# Nanobody mutations at the interface with a Sphingomonas CAP domain-containing protein

The starting design is a 123-residue nanobody (VHH) with no reliably predicted position on its target, a CAP domain-containing protein from Sphingomonas. The target sequence may represent a single domain of that protein.

Starting design: QVQLVESGGGLAKPGGSLRLSCVATGTISSYKIMGWYRQAPGKDRELVAEITSDGSTNYADSVKGRFTISRDDAKNAVYLQMSDLKSEDTAVYYCNIQLFRRGGFGLRANAYWGQGTRVTVSS

Target: MLARSARDWARYLARTGKFEHSPDSPWWSGPEGENLWAGTVNYYQPEAMVGLWASEKRAYKAGVFPNNSRTGRVEDVGHYTQLIWEKTGAVGCALERGRNEDFLVCRYTQAGNVLGERPI

Here is the predicted structure of the unmutated complex.
């Protein structure tokens, strides 16, 4: 289920060239969490893509979401907070190739990045 | 959306020096990796040197101690000072830039290449 929903969205991004969260993975909280990555086609490997999300740890501080960034901007850590979200028990990912970019979509249940909750 | 213009290649004798320059124009993010790759005839393109926005550098083992990468953020330029040149340094040298952007939609990374500048080291 998660991998199929991730694939469907990644295919949409690849087909359209748009870079946006899916309608069924809304803003701060929703039924599924979603991490997105886009980059130059055939340049990056999946391990590097996930590594870039994980690198947000550098700016992460413990606390109540969305107050988890040393920079004051939750978007600087929001992929990392989903990666470490304690209540999240499942993940599904898909990588799809567009004209100019590769798109990685990962979907999470239970969704992370819930306002007023701690990631861990 | 980003253009890279290389200069400084040419012919050198063994033991000589060359300085490669690359200037990036267009929309340049503050977090980036700039570098030099090279491709000799019949070989795969290989990393020579790269420098990140925080100043960290990475060099291929074959050029350590002989080549120095540097940058000028005001000009969006990267330089490769090549010293003690050897015949095995003969290649087309390519400038590369990776631009990284974070936002509420996700993380985006784009890479661009220059057209290449030829370096020939011959006795």
């Amino acid at each position: 289920m998660l991998a199929r929903s991730a694939r469907d969205w990644a295919r949409y991004l690849a087909r359209t060239g748009k870079f946006e969260h899916s309608p069924d993975s809304p803003w701060w909280s929703g039924p599924e969490g979603e991490n997105l990555w886009a980059g130059t086609v055939n340049y990056y490997q999946p391990e590097a893509m996930v590594g870039l999300w994980a690198s947000e740890k550098r700016a992460y501080k413990a606390g109540v979401f969305p107050n988890n960034s040393r920079t004051g901007r939750v978007e600087d850590v929001g992929h990392y907070t989903q990666l470490i979200w304690e209540k999240t028990g499942a993940v599904g990912c898909a990588l799809e190739r567009g004209r100019n970019e590769d798109f990685l979509v990962c979907r999470y249940t239970q969704a992370g990045n819930v306002l007023g909750e701690r990631p861990i | 959306q980003v253009q890279l213009v290389e200069s400084g290649g040419g012919l050198a004798k063994p033991g000589g020096s060359l300085r490669l320059s690359c200037v990036a124009t267009g929309t340049i993010s503050s977090y980036k990796i700039m570098g030099w790759y090279r491709q000799a005839p019949g070989k795969d393109r290989e990393l020579v040197a790269e420098i990140t926005s925080d100043g960290s550098t990475n060099y291929a083992d074959s050029v350590k101690g002989r080549f120095t990468i540097s940058r000028d953020d005001a000009k969006n330029a990267v330089y490769l000072q090549m010293s003690d040149l050897k015949s095995e340094d003969t290649a087309v040298y390519y400038c590369n830039i990776q631009l990284f952007r974070r936002g509420g939609f996700g993380l985006r990374a784009n890479a661009y290449w220059g057209q290449g500048t030829r370096v020939t080291v011959s006795s």

All structures and effects are computed rather than measured, with each outcome resting on how a predicted interface is rated. Residues are numbered sequentially along each chain, not by an antibody scheme. Each step mutates the best nanobody so far, called the template, and is compared with it.

## 1. R108E+A109G

With R108E+A109G, the nanobody is expected to be a weaker binder. These CDR3 mutations reverse one charge and remove the neighbouring methyl group. Neither design settles convincingly on the target, so contacts cannot explain the loss, and the starting design remains the template.

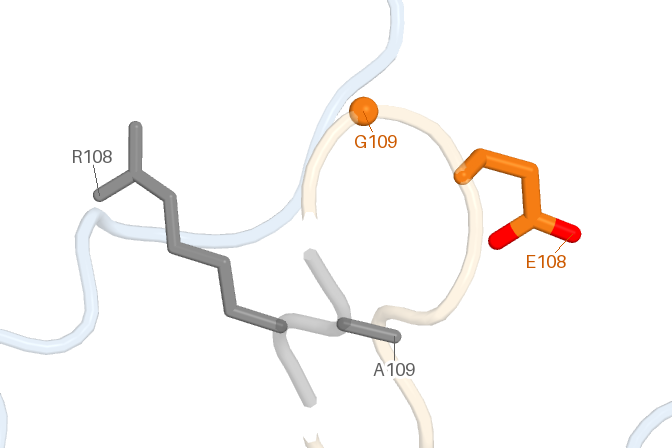
R108E+A109G, with the old binder overlaid on the new pose and old side chains in gray, new ones in orange and blue reserved for target residues, none of which is close enough to draw here. Here and below, any dashes link polar atoms that lie close in one sampled model; only those that persist from model to model count as bonds in the text.

## 2. Q98M+G106I

Q98M+G106I is also expected to give a weaker binder and is dropped. CDR3 trades a polar amide and a flexible glycine for two hydrophobic side chains, but its placement stays too uncertain to show why this is unfavourable.

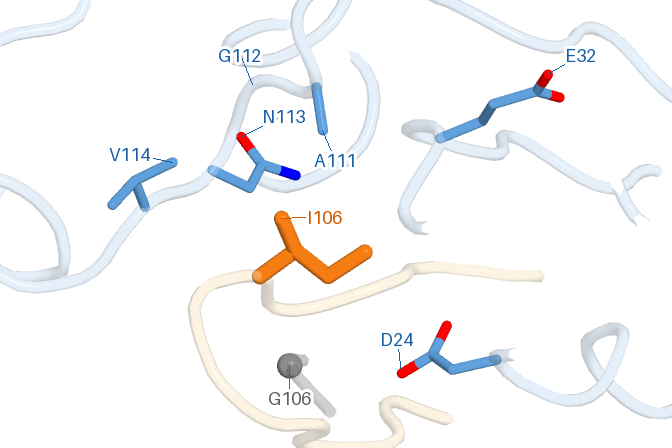
G106I, with the old binder overlaid on the new pose, among target residues including Asp24, Glu32, Asn113 and Val114.

## 3. G103E+G104S

The G103E+G104S variant is expected to be about as strong a binder as the template, which is retained. In CDR3, Glu103 only grazes target Phe19, while Ser104 brushes target His21, Trp27 and Glu75. Such marginal contacts apparently add little.

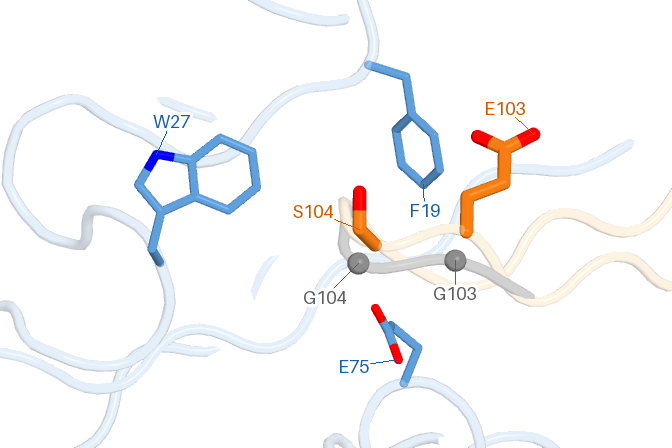
G103E+G104S with target Phe19, Trp27 and Glu75.

## 4. L107K+R108L

A weaker binder is expected from L107K+R108L, so the template is unchanged. The pair reverses the order of a hydrophobic and a positive side chain in CDR3. Without a dependable pose for either design, the structural cause is unresolved.

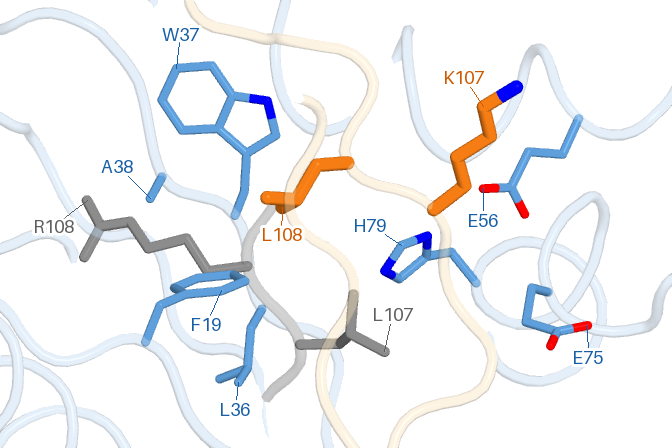
L107K+R108L, with the old binder overlaid on the new pose, among target residues including Phe19, Trp37, Glu56 and Glu75.

## 5. G104R+N110H

G104R+N110H is expected to make a stronger binder and becomes the template. CDR3 now takes a defined position: Arg104 forms a backbone hydrogen bond with target His21, and His110 rests against target Glu101 and hydrogen-bonds to it.

Histidine is a suitable donor for that carboxylate, and replacing glycine may restrict the loop's flexibility. Either effect could help, but the paired mutations do not separate them.

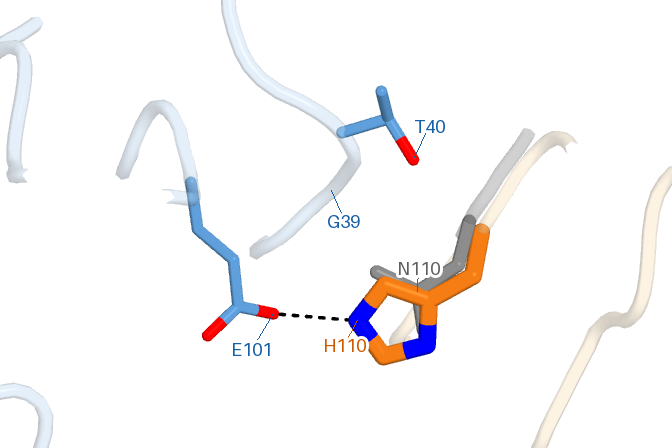
N110H with target Gly39, Thr40 and Glu101.

## 6. F100Y+R108H

After F100Y+R108H, the design is expected to be a weaker binder and is set aside. In CDR3, Tyr100 lies against target Leu52 as phenylalanine does in the template. His108 keeps the arginine's contacts with target Phe19 and Ala38, but replaces its salt bridge to target Glu101 with packing and a hydrogen bond.

Histidine is shorter and mostly neutral, so the lost charge pair is a plausible cause, although the added tyrosine hydroxyl may also matter. New contacts from binder Arg104 to target Trp28 and Glu75 do not compensate.

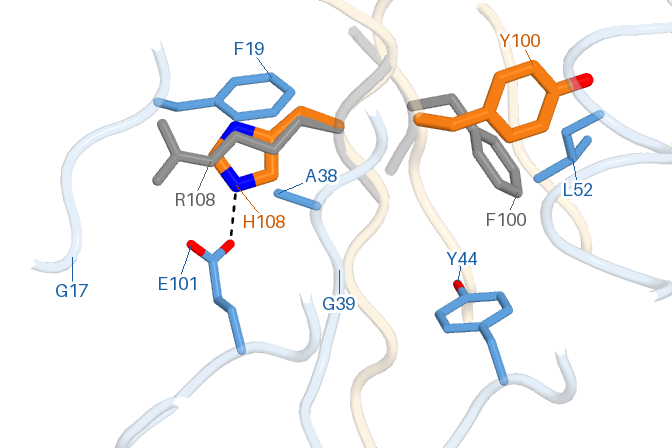
F100Y+R108H among target residues including Phe19, Ala38, Leu52 and Glu101.

## 7. Y31D+S56R

The nanobody carrying Y31D+S56R is expected to be a much stronger binder, and both mutations enter the template. Position 31 in CDR1 has no persistent target contact before or after. In CDR2, Arg56 reaches target Arg58, whereas the short serine has no regular partner.

Arginines can stack their flat guanidinium groups, but this also brings two positive charges together. The contacts therefore do not explain a gain this large or show which mutation supplies it.

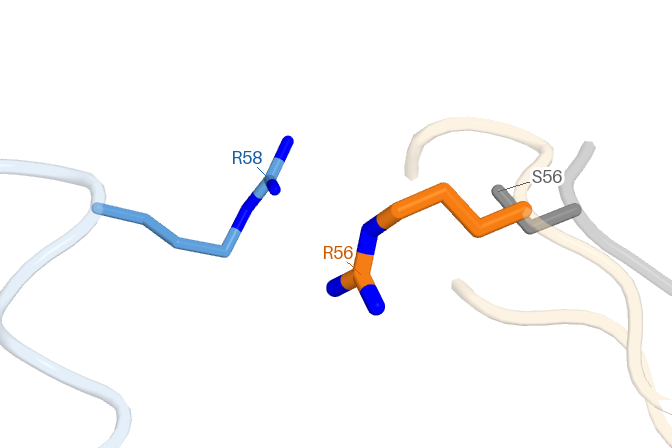
S56R with target Arg58.

## 8. K32N+F105V

From K32N+F105V comes a design expected to be a stronger binder, and it becomes the template. Neither lysine nor asparagine at CDR1 position 32 consistently meets the target. In CDR3, Val105 preserves the phenylalanine's packing against target Phe19 and Glu20 and adds a backbone hydrogen bond with target His21.

Next door, binder Arg104 gains contact with target Trp28 and a salt bridge to target Glu75. The smaller, β-branched valine may let this stretch seat more closely, though an indirect contribution from Asn32 cannot be excluded.

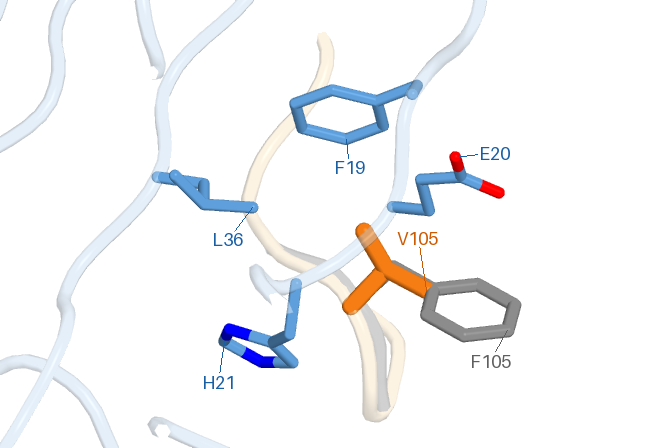
F105V with target Phe19, Glu20, His21 and Leu36.

## 9. G106A+R108K

G106A+R108K is expected to produce a much weaker binder and is not kept. In the template, Gly106 lightly contacts target Phe19, Leu36 and His79, while Arg108 lies against target Phe19 and Ala38 and pairs with Glu101. The variant can no longer be placed reliably.

Although both mutations look conservative, alanine may crowd the site or disfavour a backbone shape open to glycine. Lysine keeps the charge but lacks arginine's broad, flat hydrogen-bonding group.

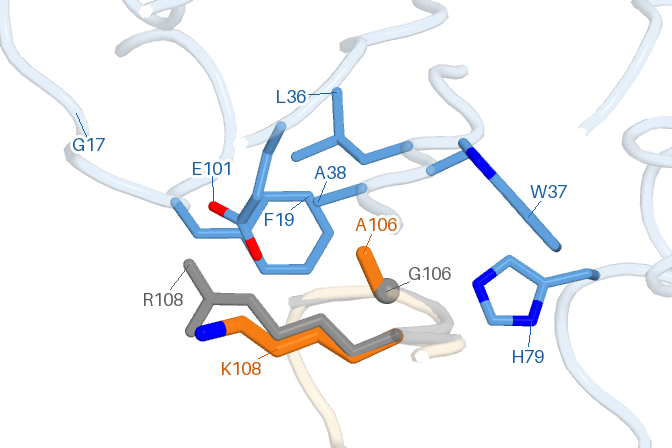
G106A+R108K among target residues including Phe19, Leu36, His79 and Glu101.

## 10. L107F+R108P

With L107F+R108P, a much weaker binder is again expected, and the template stands. Its Leu107 forms backbone-to-backbone hydrogen bonds with target Leu36 and Ala38 and nestles against target Trp37, Leu52 and Trp53. The variant has no well-defined pose.

Phenylalanine may fit this hydrophobic patch poorly. Proline cannot form the salt bridge to target Glu101 and may distort the backbone that pairs with the target strand.

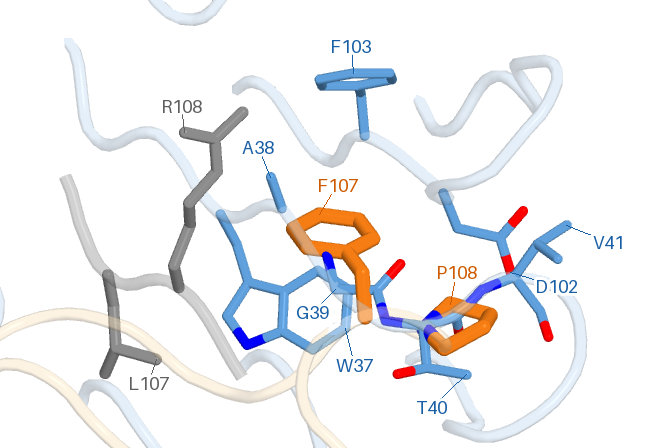
L107F+R108P, overlaid on the earlier design's pose, among target residues including Trp37, Ala38, Gly39 and Thr40.

## 11. L107V+A109Y

The L107V+A109Y variant is expected to be a much weaker binder and is discarded. Template Ala109 continues the strand pairing of Leu107, bonding to the backbone of target Ala38 and Thr40 while touching target Trp37 and Tyr44.

After the mutations, the binding mode becomes uncertain. Valine may be too short to replace leucine's packing, and tyrosine may be too bulky for a site occupied by a methyl group.

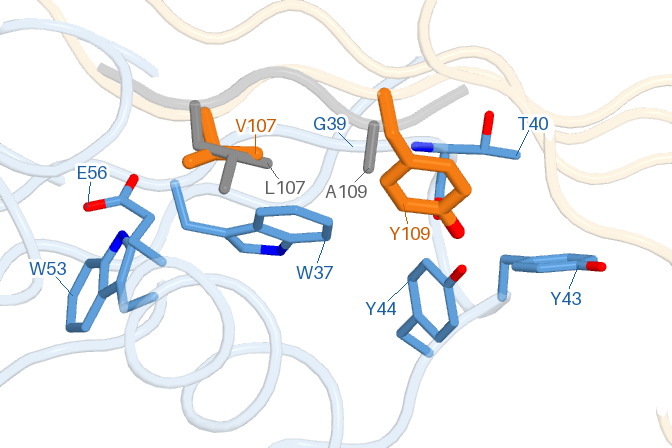
L107V+A109Y among target residues including Trp37, Thr40, Tyr44 and Trp53.

## 12. R56K+L107G

R56K+L107G leaves a design expected to be a much weaker binder, so neither mutation advances. Lysine retains the positive charge at the position that meets target Arg58, whereas glycine removes the entire side chain lying against target Trp37, Leu52 and Trp53.

No dependable pose remains. Loss of the leucine seems the likelier cause, given its extensive contacts, but its effect is not isolated.

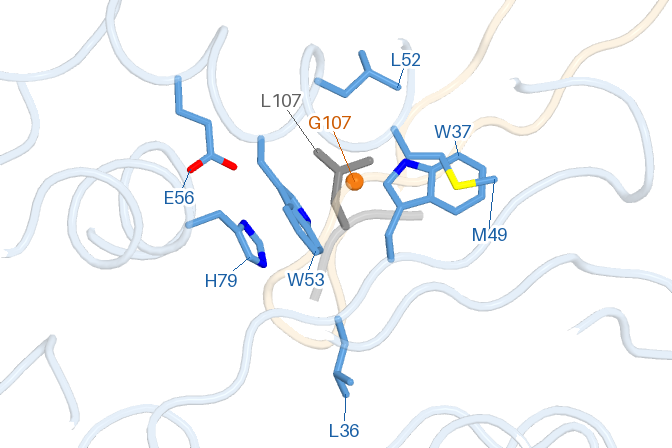
L107G, overlaid on the earlier design's pose, among target residues including Trp37, Met49, Leu52 and Trp53.

## 13. R56S+R104G

Restoring two starting residues through R56S+R104G is expected to yield a weaker binder, and the template keeps both arginines. Ser56 loses the contact with target Arg58. Gly104 retains the backbone hydrogen bond with target His21 but gives up packing against target Trp27, Trp28 and Glu75, along with the salt bridge to Glu75.

Binder Arg102 also loses its backbone hydrogen bond with target Arg73, suggesting that the effect spreads along the loop.

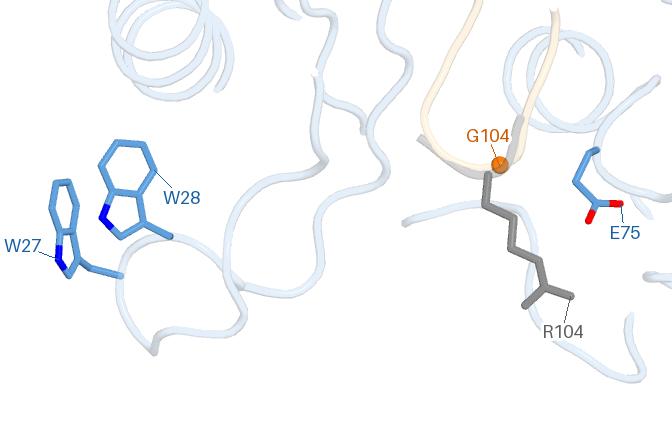
R104G with target Trp27, Trp28 and Glu75.

## 14. R102F+R104Y

A much weaker binder is expected from R102F+R104Y, which is not adopted. In CDR3, Phe102 still touches target Glu56 but lacks the arginine's salt bridge to it and the backbone hydrogen bond with target Arg73. Tyr104 keeps the backbone bond with target His21 and lies against His21 and Trp27, but loses target Trp28 and Glu75.

Aromatic bulk apparently cannot substitute for positive charge beside these two target glutamates.

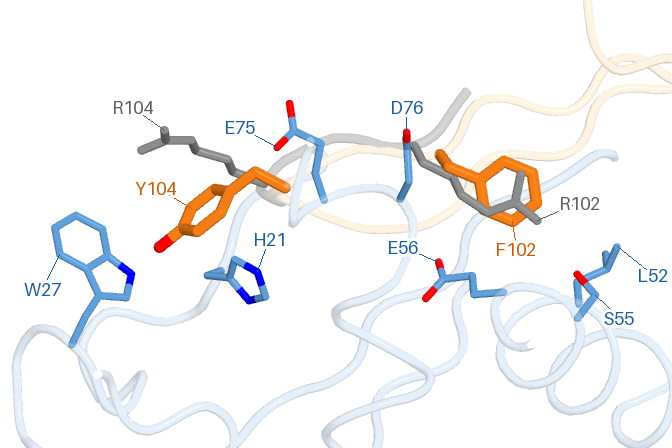
R102F+R104Y among target residues including His21, Trp27, Glu56 and Glu75.

## 15. R102T+L107G

With R102T+L107G, the nanobody is expected to be a much weaker binder, and the template is retained. Short, neutral threonine cannot reproduce the salt bridge to target Glu56, and glycine offers no side chain to target Trp37, Leu52 and Trp53. Either loss could explain why the variant has no settled position.

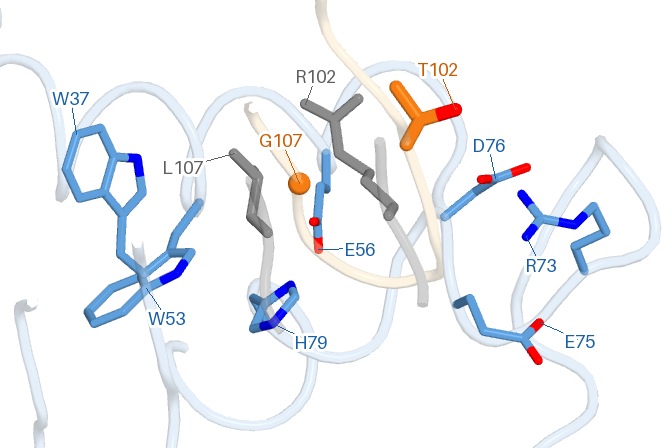
R102T+L107G, overlaid on the earlier design's pose, among target residues including Trp37, Trp53, Glu56 and Arg73.

## Final design

The best design is the template from step 8, carrying Y31D+K32N+S56R+G104R+F105V+N110H. It is expected to be a much stronger binder than the starting design, and its interface is predicted with moderate confidence.

Final sequence: QVQLVESGGGLAKPGGSLRLSCVATGTISSDNIMGWYRQAPGKDRELVAEITSDGRTNYADSVKGRFTISRDDAKNAVYLQMSDLKSEDTAVYYCNIQLFRRGRVGLRAHAYWGQGTRVTVSS

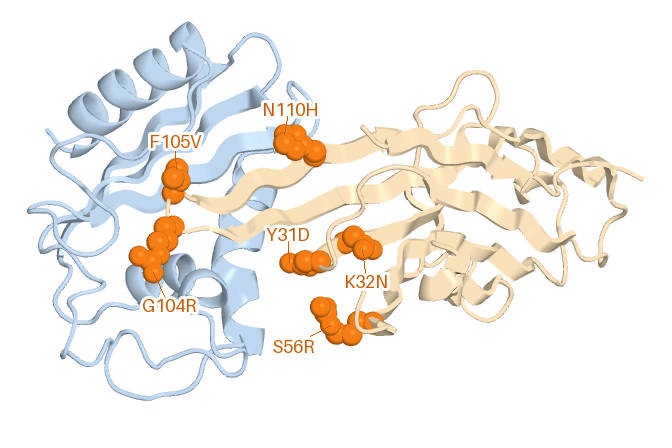
The whole final complex, with the target in pale blue, the binder in pale orange and side chains that differ from the start as orange spheres.

## What the predictions favour

The predictions favour a CDR3 that pairs its backbone with the target strand from Leu36 to Thr40. Because all mutations come in pairs, individual preferences are inferences. Binder position 107 appears to need a leucine-sized hydrophobic side chain against target Trp37, Leu52 and Trp53, with small residues nearby at Gly106 and Ala109 and a compact one at Val105.

Around this core, binder Arg102, Arg104 and Arg108 complement target Glu56, Glu75 and Glu101, respectively, and binder His110 adds a hydrogen bond to that last glutamate. Binder Phe100 covers target Leu52, while binder Asn96, Gln98, Ala111 and Trp113 engage target Tyr43 or Tyr44. Binder Asp31 and Arg56 are favoured together, for reasons the contacts leave open.

The predictions disfavour replacing the three CDR3 arginines, resizing Leu107, enlarging Gly106 or Ala109, or placing proline in the segment that pairs with the target strand.